# Shaping a minibinder's interface, substitution by substitution

The target is a bacterial mannose-6-phosphate isomerase type II C-terminal domain-containing protein.

Target sequence: MSVDSPNLEGLDAWAFEPRKVEKPWGYELIWAEADHYVGKVLFVKAGESLSLQFHRVKDESWLVQEGRAKLELGSAGDPVLKQEVIGAGATFRFRPGTVHRVTALEDTTIVEVSTNHLDDVVRLEDRYGREGTSEP

Starting minibinder sequence: MTVKEKLRQNQEFGGMDAEFIELLSPEEFVIFVLNETLFHAESLELAKKSGQLTEEKVEELASGIKEDYEFYLRLVEVYKAEKAAQ

A model of the two together, with the target as the first chain:
């Protein structure tokens, strides 16, 4: 294995173009996408909710950057989900199989890092008619 | 008419995955519906305090909560009937 010096010419070519995905509740901004990980920002408009969902293999962590929201957590088959109000600075890890949803109490920004499994969404309940799908 | 067919017909109110419903007994599903209704009502009251919602948006969300609750309670009866027939 050789160690090569980095090529510093054309540093603009090292930039990653963020990819915005519009959602009924706001948007996702994918700012990093590599073989093993994805980084994105979730923006959730006040009053809106994400799908109640879990991932079969995706492992992800959240940092609440700004805002306030209510988080629901549990397992599929639990009739009562744990609930918690969360705000800026709160962090969570959702291992595969964790049912989760956030509902924004004000405009809320969440930074997410995850393993690269963008299509791995099982929606259990969705206010926007996407339940049972992995569609954005 | 099955639970799955009923869910497909009511897409305007959002929905719940039929496979998720099957993980719950009918009694557990009633509990889930009640808790989710309370969760959304409480969330709406807290969200109103942010000052970021118009009155129109508040009414829209409140109406959706009521409609979802009524739809899911009717769905419980369909689900109970399906289980009794098995």
């Amino acid at each position: 294995m050789s160690v090569d010096s980095p090529n510093l010419e054309g540093l603009d070519a090292w930039a990653f173009e963020p990819r915005k995905v519009e959602k009924p509740w706001g948007y996702e901004l994918i700012w990093a996408e590599a073989d093993h990980y994805v980084g994105k920002v979730l923006f959730v408009k006040a009053g809106e909710s994400l799908s109640l969902q879990f991932h079969r293999v995706k492992d992800e962590s959240w940092l609440v950057q700004e805002g306030r929201a209510k988080l629901e957590l549990g397992s599929a088959g639990d009739p009562v989900l744990k609930q918690e109000v969360i705000g800026a600075g709160a962090t969570f890890r959702f291992r595969p199989g964790t049912v989760h949803r956030v509902t924004a109490l004000e405009d809320t920004t969440i930074v997410e890092v995850s393993t690269n499994h963008l299509d791995d969404v099982v929606r259990l309940e969705d206010r926007y008619g996407r339940e049972g799908t992995s569609e954005p | 008419m099955t639970v799955k067919e009923k869910l497909r017909q009511n897409q305007e109110f959002g929905g719940m995955d039929a496979e998720f419903i099957e993980l719950l007994s009918p009694e557990e599903f009633v509990i889930f519906v009640l808790n989710e209704t309370l969760f959304h009502a409480e969330s709406l009251e807290l969200a109103k305090k942010s000052g970021q919602l118009t009155e129109e948006k508040v009414e829209e969300l409140a109406s959706g909560i009521k409609e979802d609750y009524e739809f899911y309670l009717r769905l419980v009866e369909v689900y109970k009937a399906e289980k009794a027939a098995q």

All structures and outcomes here are computed rather than measured, so read every effect on binding as a prediction.

## Helices 3 and 4 against the target's strands and loops

With F32L+A47E in place, the binder is predicted to fall far short of the starting design, which remains the baseline. Both positions lie in helix 3. Originally, F32 rests against the target's L52, P79 and L81, and A47 against the target's L105. The variant cannot be placed on the target with confidence. Leucine may fill the phenylalanine's space poorly, and glutamate brings bulk and charge to a nonpolar contact, so either could be responsible.

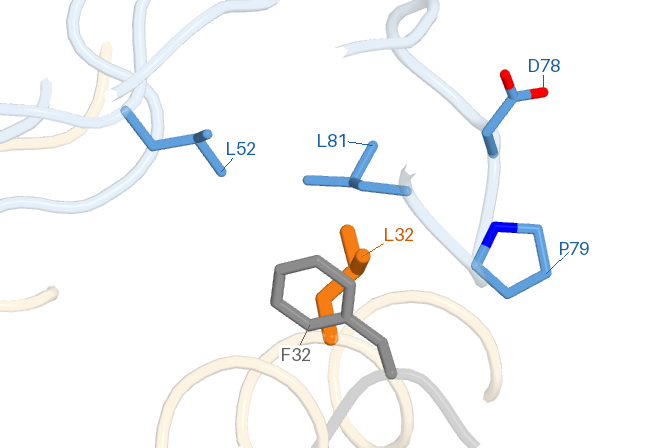
F32L is laid onto the baseline pose near target L52, P79 and L81, with the old side chain gray, the new one orange and target residues blue. These views use one predicted model apiece and draw its polar contacts as dashes; only those that persist from model to model count as bonds in the text.

When L46E is introduced into the baseline, predicted binding holds about steady, and the substitution is not kept. The glutamate, in helix 3, preserves the leucine's contact with target L105 and adds a salt bridge to target R68. The pose also shifts: the binder gains backbone hydrogen bonds to target L52 and R101, but its F20 leaves target L124 and its E42 loses a salt bridge to target K70. These gains and losses may cancel.

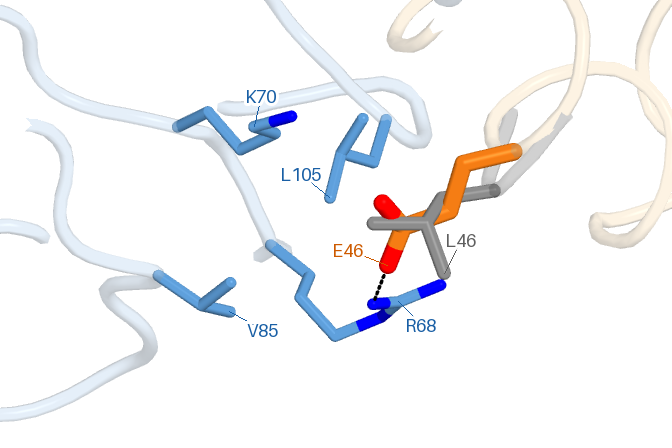
L46E is shown with target R68, K70 and L105.

Relative to the baseline, L61D is predicted to strongly disfavor complex formation, and it is dropped. L61, in helix 4, lies against target G47. Glycine leaves the backbone exposed for a nonpolar side chain to cover, whereas aspartate is shorter and costly to remove from water. That may be why the variant has no reliable pose.

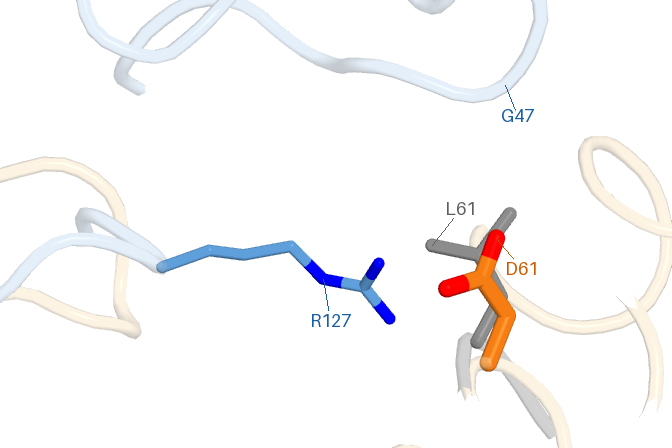
L61D is overlaid on the baseline pose beside target G47 and R127.

When introduced into this binder, F32L+S43Y severely impairs modeled binding, so the baseline stands. S43, in helix 3, only grazes target K70, T103 and L105, and there may be no room for a tyrosine ring. The modeled complex is too uncertain to reveal new contacts. F32L again removes the aromatic ring beside target P79, but neither variant containing it isolates its effect.

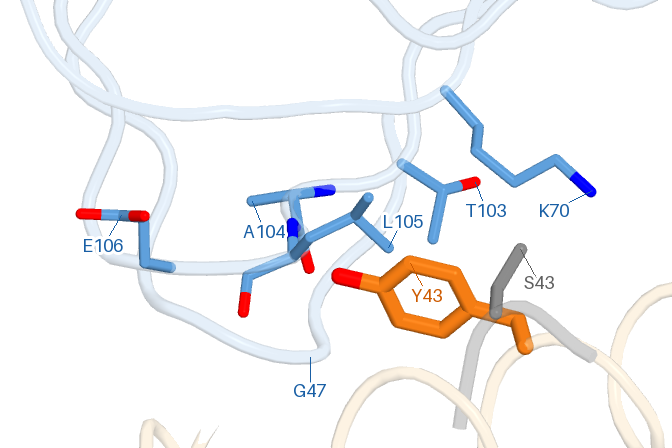
S43Y is overlaid on the baseline pose near target K70, T103 and L105.

From what the model says, I31V+Y72R likely diminishes binding by a wide margin, and neither substitution is retained. In helix 3, I31 sits against target P79, while the smaller valine only brushes target V80. In helix 4, R72 forms a salt bridge with target E125, which the tyrosine hardly reaches. Binder L23 also loses target A76. The lost packing may outweigh the new charge pair, though removing the tyrosine could carry its own cost.

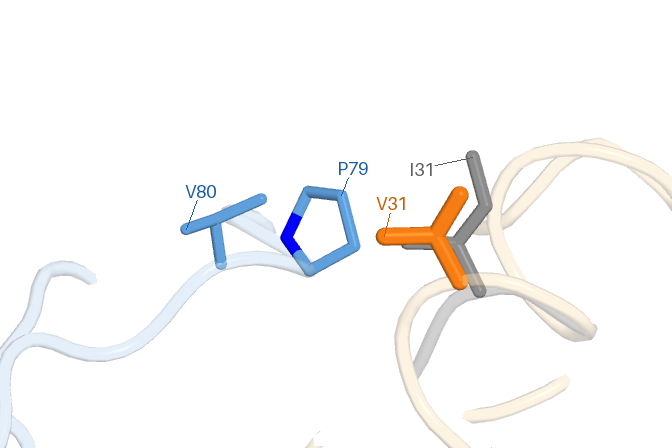
I31V is shown beside target P79 and V80.

With F39L+I65T in place, the binder is expected to perform far below the baseline, and the pair is discarded. F39, in helix 3, spreads across target K70, E72, Q83 and T103. A flat ring can cover the carbon portions of such polar side chains in a way leucine may not. I65, in helix 4, has only a glancing contact with target R127, so threonine might instead disturb the binder's own packing. No dependable pose emerges to distinguish these possibilities.

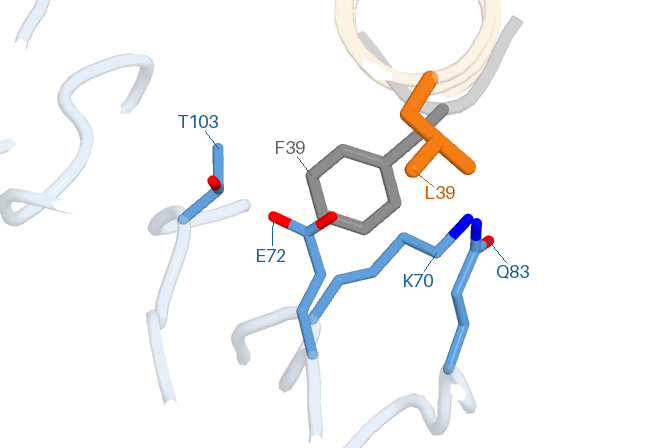
F39L is overlaid on the baseline pose with target K70, E72, Q83 and T103.

## Helix 1 and the polar positions of helix 3

When G14Q+S43D is introduced into the baseline, computed binding declines sharply, and the variant is set aside. G14, in helix 1, skims the target loop around D126 and R127, while S43 sits near target T103 and L105. Glutamine may crowd the loop, or aspartate may bury a charge. With no trustworthy placement for the variant, both explanations remain open.

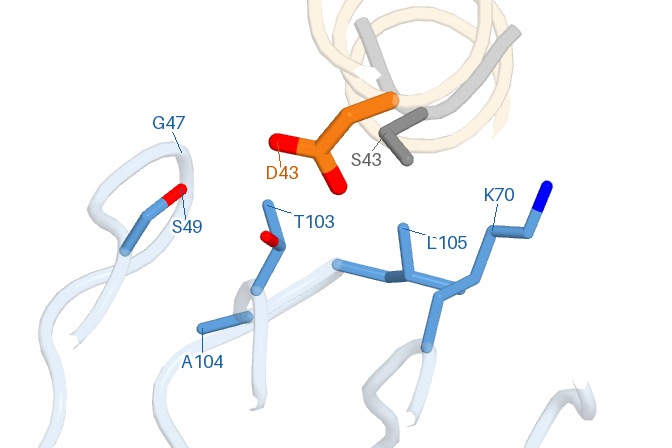
S43D is overlaid on the baseline pose near target K70, T103 and L105.

Relative to the baseline, E12D seems to leave modeled complex formation essentially unaffected, and E12 stays. Neither acid at this helix 1 position makes a lasting contact with the target, so shortening the side chain plausibly changes little.

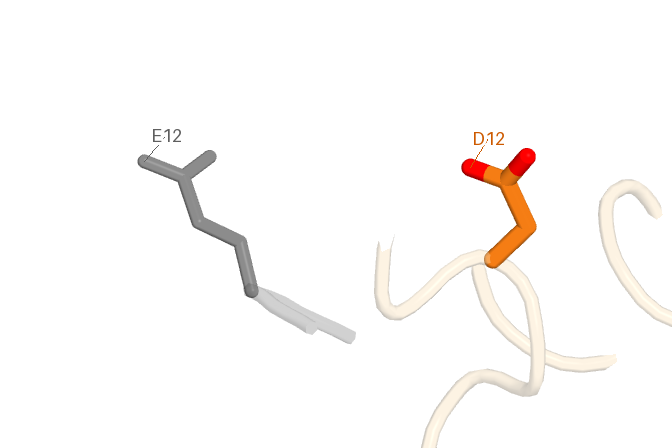
E12D is shown with the old binder laid onto the new pose and no target residue close enough to draw.

When introduced into this binder, E36N improves predicted binding and becomes the new baseline. E36, in helix 3, forms a salt bridge with target R101 but also sits close to the negatively charged target E72. Asparagine holds R101 through a hydrogen bond and also contacts target E125. The neutral amide probably helps by relieving repulsion while keeping a polar partner. Elsewhere, binder F13 gains target E125 and binder D17 engages target R123, although binder L23 loses target A76 and G77.

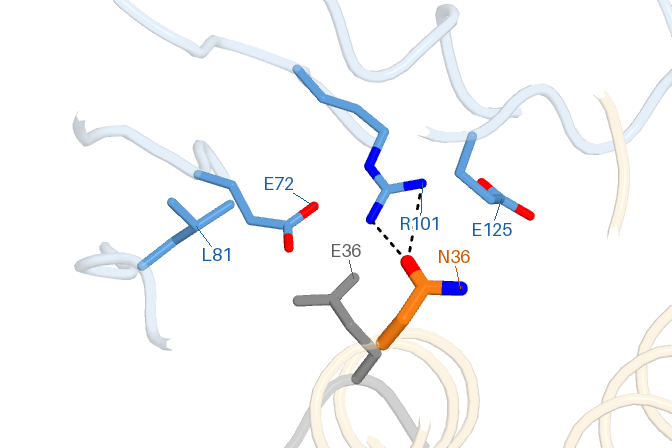
E36N is shown with target E72, R101 and E125.

From what the model says, E42D likely has little effect on binding, and it is not carried forward. Both acids at this helix 3 position form a salt bridge with target K70, whose flexible side chain presumably accommodates the difference in length.

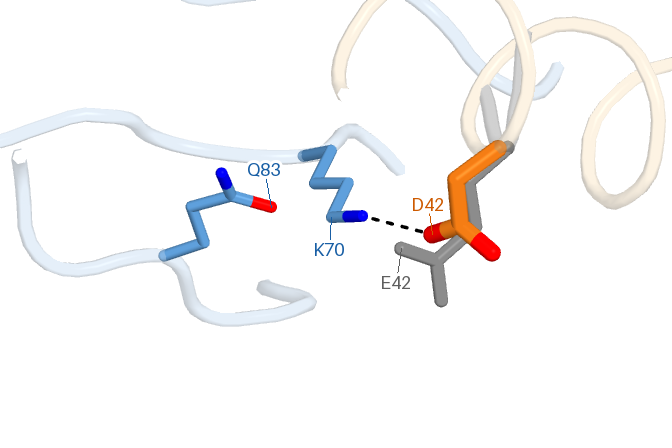
E42D is shown beside target K70 and Q83.

With N36H in place, the binder is predicted to underperform the baseline, so asparagine stays. Histidine keeps the hydrogen bond to target R101 and adds one to target E125, so the local contacts do not explain the decline. The ring may alter how the binder sits: its F13, M16 and D17 lose packing against target E125, L124 and V122, respectively, while helix 2 gains contacts with target F54 and A76.

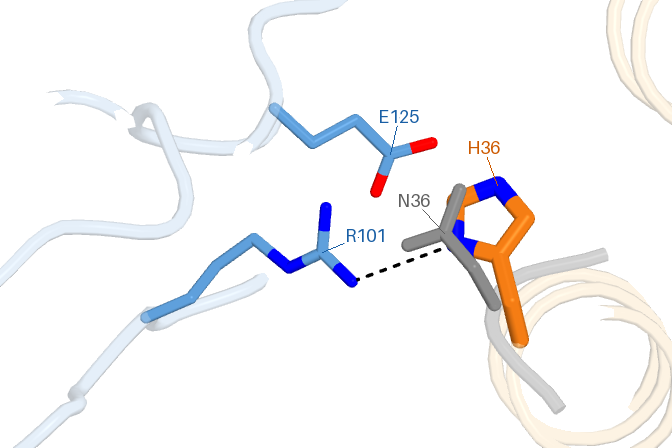
N36H is shown with target R101 and E125.

When F13K is introduced into the baseline, predicted binding drops steeply, and F13 is retained. This helix 1 phenylalanine lies against target E125. Lysine might seem a natural partner for that acid, yet it finds no stable target contact. Binder D17 also loses its hydrogen bond to the backbone of target R123, and binder F32 and N36 lose packing against target L124 and E125. The ring appears to help seat the binder along this strand.

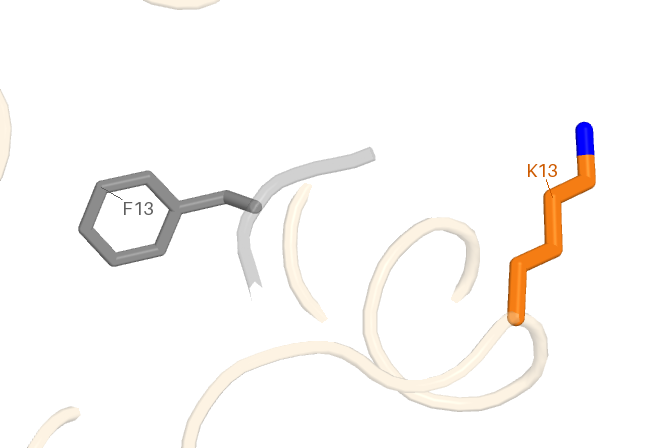
F13K is shown with the old binder laid onto the new pose and no target residue within drawing distance.

## Helix 2 and contacts around the target's C-terminal segment

Relative to the baseline, L23I+L46E seems to favor complex formation in the model, and both substitutions join N36 in a new baseline. In helix 2, position 23 trades contact with target F54 for target A76. E46 lies against target L105 as leucine does, this time without a salt bridge to target R68. Binder N35 gains target V80 and binder L61 gains target R127, while binder S50 loses a hydrogen bond to the backbone of target L105. L46E alone is roughly neutral in the starting design, which hints at a role for isoleucine, but the changed background leaves the credit unsettled.

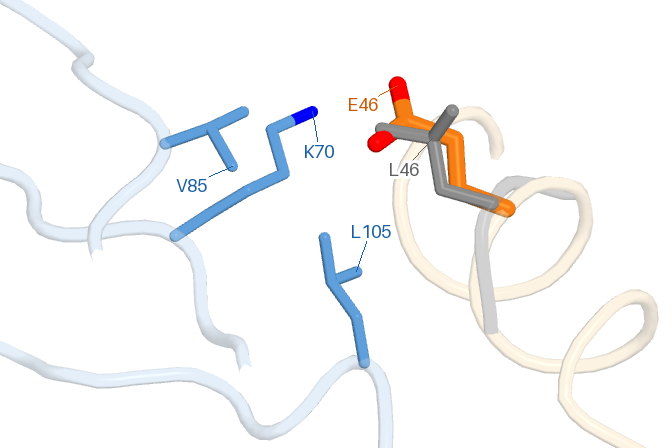
L46E is shown with target K70, V85 and L105.

When introduced into this binder, Q11A has no appreciable effect on computed binding and is left out. The helix 1 glutamine only grazes target R130, and alanine makes similarly faint contact with target E131. There seems to be little here to lose.

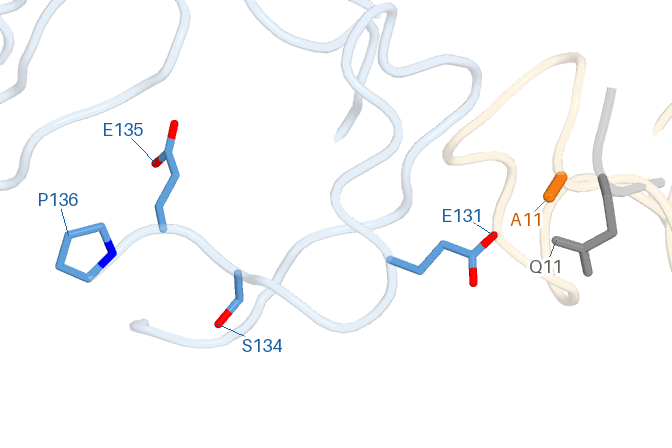
Q11A is shown near target E131, S134, E135 and P136.

From what the model says, H40E likely weakens binding greatly, so histidine remains. H40, in helix 3, hydrogen bonds to target R101 and R127 and rests against the latter. Those arginines might seem to invite an acid, but the glutamate loses these contacts and ends up near target E125, where repulsion is likely. Binder D17, E19 and N35 also lose packing against target R123, V122 and V80, respectively.

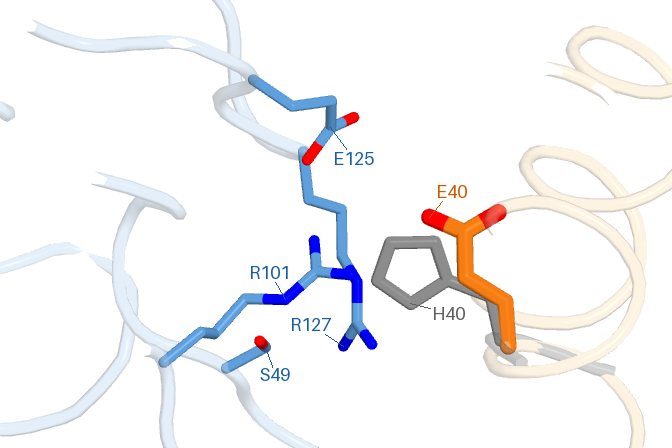
H40E is shown among target R101, E125 and R127.

With G14L+N36Q in place, the binder is predicted to outperform the baseline, and both substitutions are kept. L14 preserves the glycine's backbone hydrogen bond with target D126. Q36 gives up the asparagine's packing against target E125, but hydrogen bonds to both target E72 and R101. An amide can donate to an acid and accept from an arginine, and the extra length probably puts both within reach. Meanwhile, binder H40 switches its hydrogen bonding from the arginines to target E125, binder F13 leaves that glutamate, and binder D68 gains a salt bridge with target R127. The gain cannot be assigned to either substitution alone.

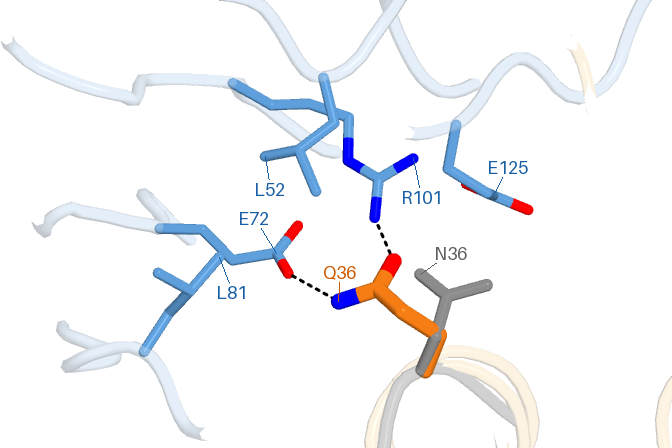
N36Q is shown with target E72, R101 and E125.

When F20V+E46L is introduced into the baseline, predicted binding declines, and the pair is not adopted. F20, in helix 2, spans target A76 and L124, whereas valine reaches only L124. The restored L46 still meets target L105, and binder H40 and S50 regain hydrogen bonds to target R127 and the backbone of target L105. The shorter reach at position 20 is a plausible cause, but the reversion at 46 may contribute.

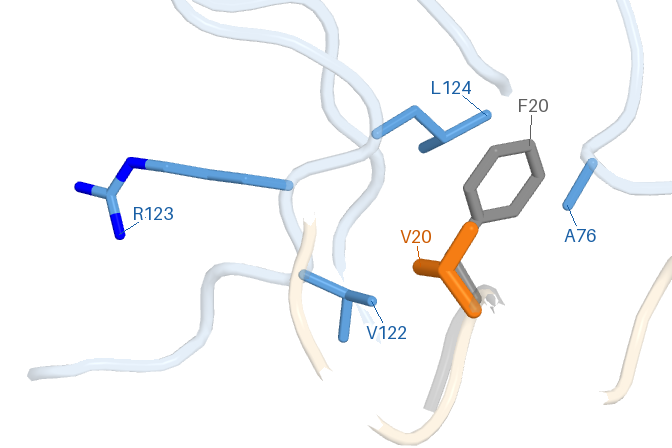
F20V is shown with target A76, V122, R123 and L124.

## The whole interface

The best design carries G14L+L23I+E36Q+L46E. Its interface is modeled with confidence, and it is predicted to bind far better than the starting design.

Final sequence: MTVKEKLRQNQEFLGMDAEFIEILSPEEFVIFVLNQTLFHAESLEEAKKSGQLTEEKVEELASGIKEDYEFYLRLVEVYKAEKAAQ

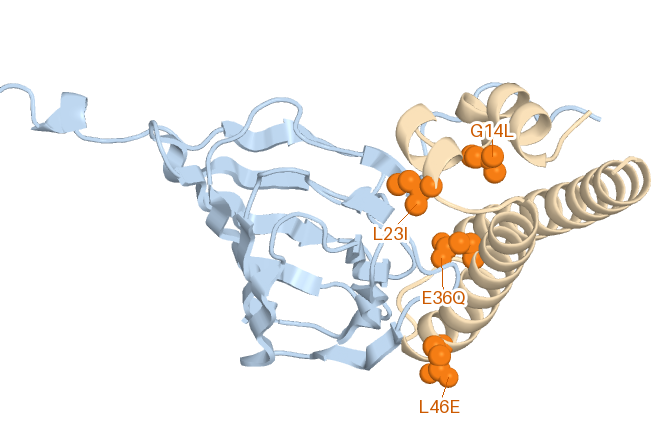
The final complex shows the target in pale blue and the binder in pale orange, with side chains that differ from the start as orange spheres.

The predictions favor a binder that keeps broad nonpolar coverage, centered on helix 3. Binder I31 and F32 cover the area around target P79, F39 lies across the strands bearing target K70 and T103, F20 spans target A76 and L124, and L61 covers target G47. Binder F13 ends up against target R130 and S134. Single substitutions argue against lysine at 13 and aspartate at 61. The case for keeping bulk at 20, 31, 32 and 39, and small uncharged residues at 43 and 47, rests on paired substitutions and is less certain.

Among the mixed charges of target E72, R101, E125 and R127, the predictions favor versatile hydrogen bonding: an amide at binder position 36 and histidine at 40. Glutamate is best avoided at both, and histidine is a poorer choice than asparagine at 36. The favored design also retains backbone hydrogen bonds from binder positions 14 and 17 to target D126 and R123. Binder positions 11, 12, 42 and 46 tolerate the single substitutions tried. Overall, the models reward preserved packing and well-matched polar groups, while an added salt bridge is no assurance of a gain.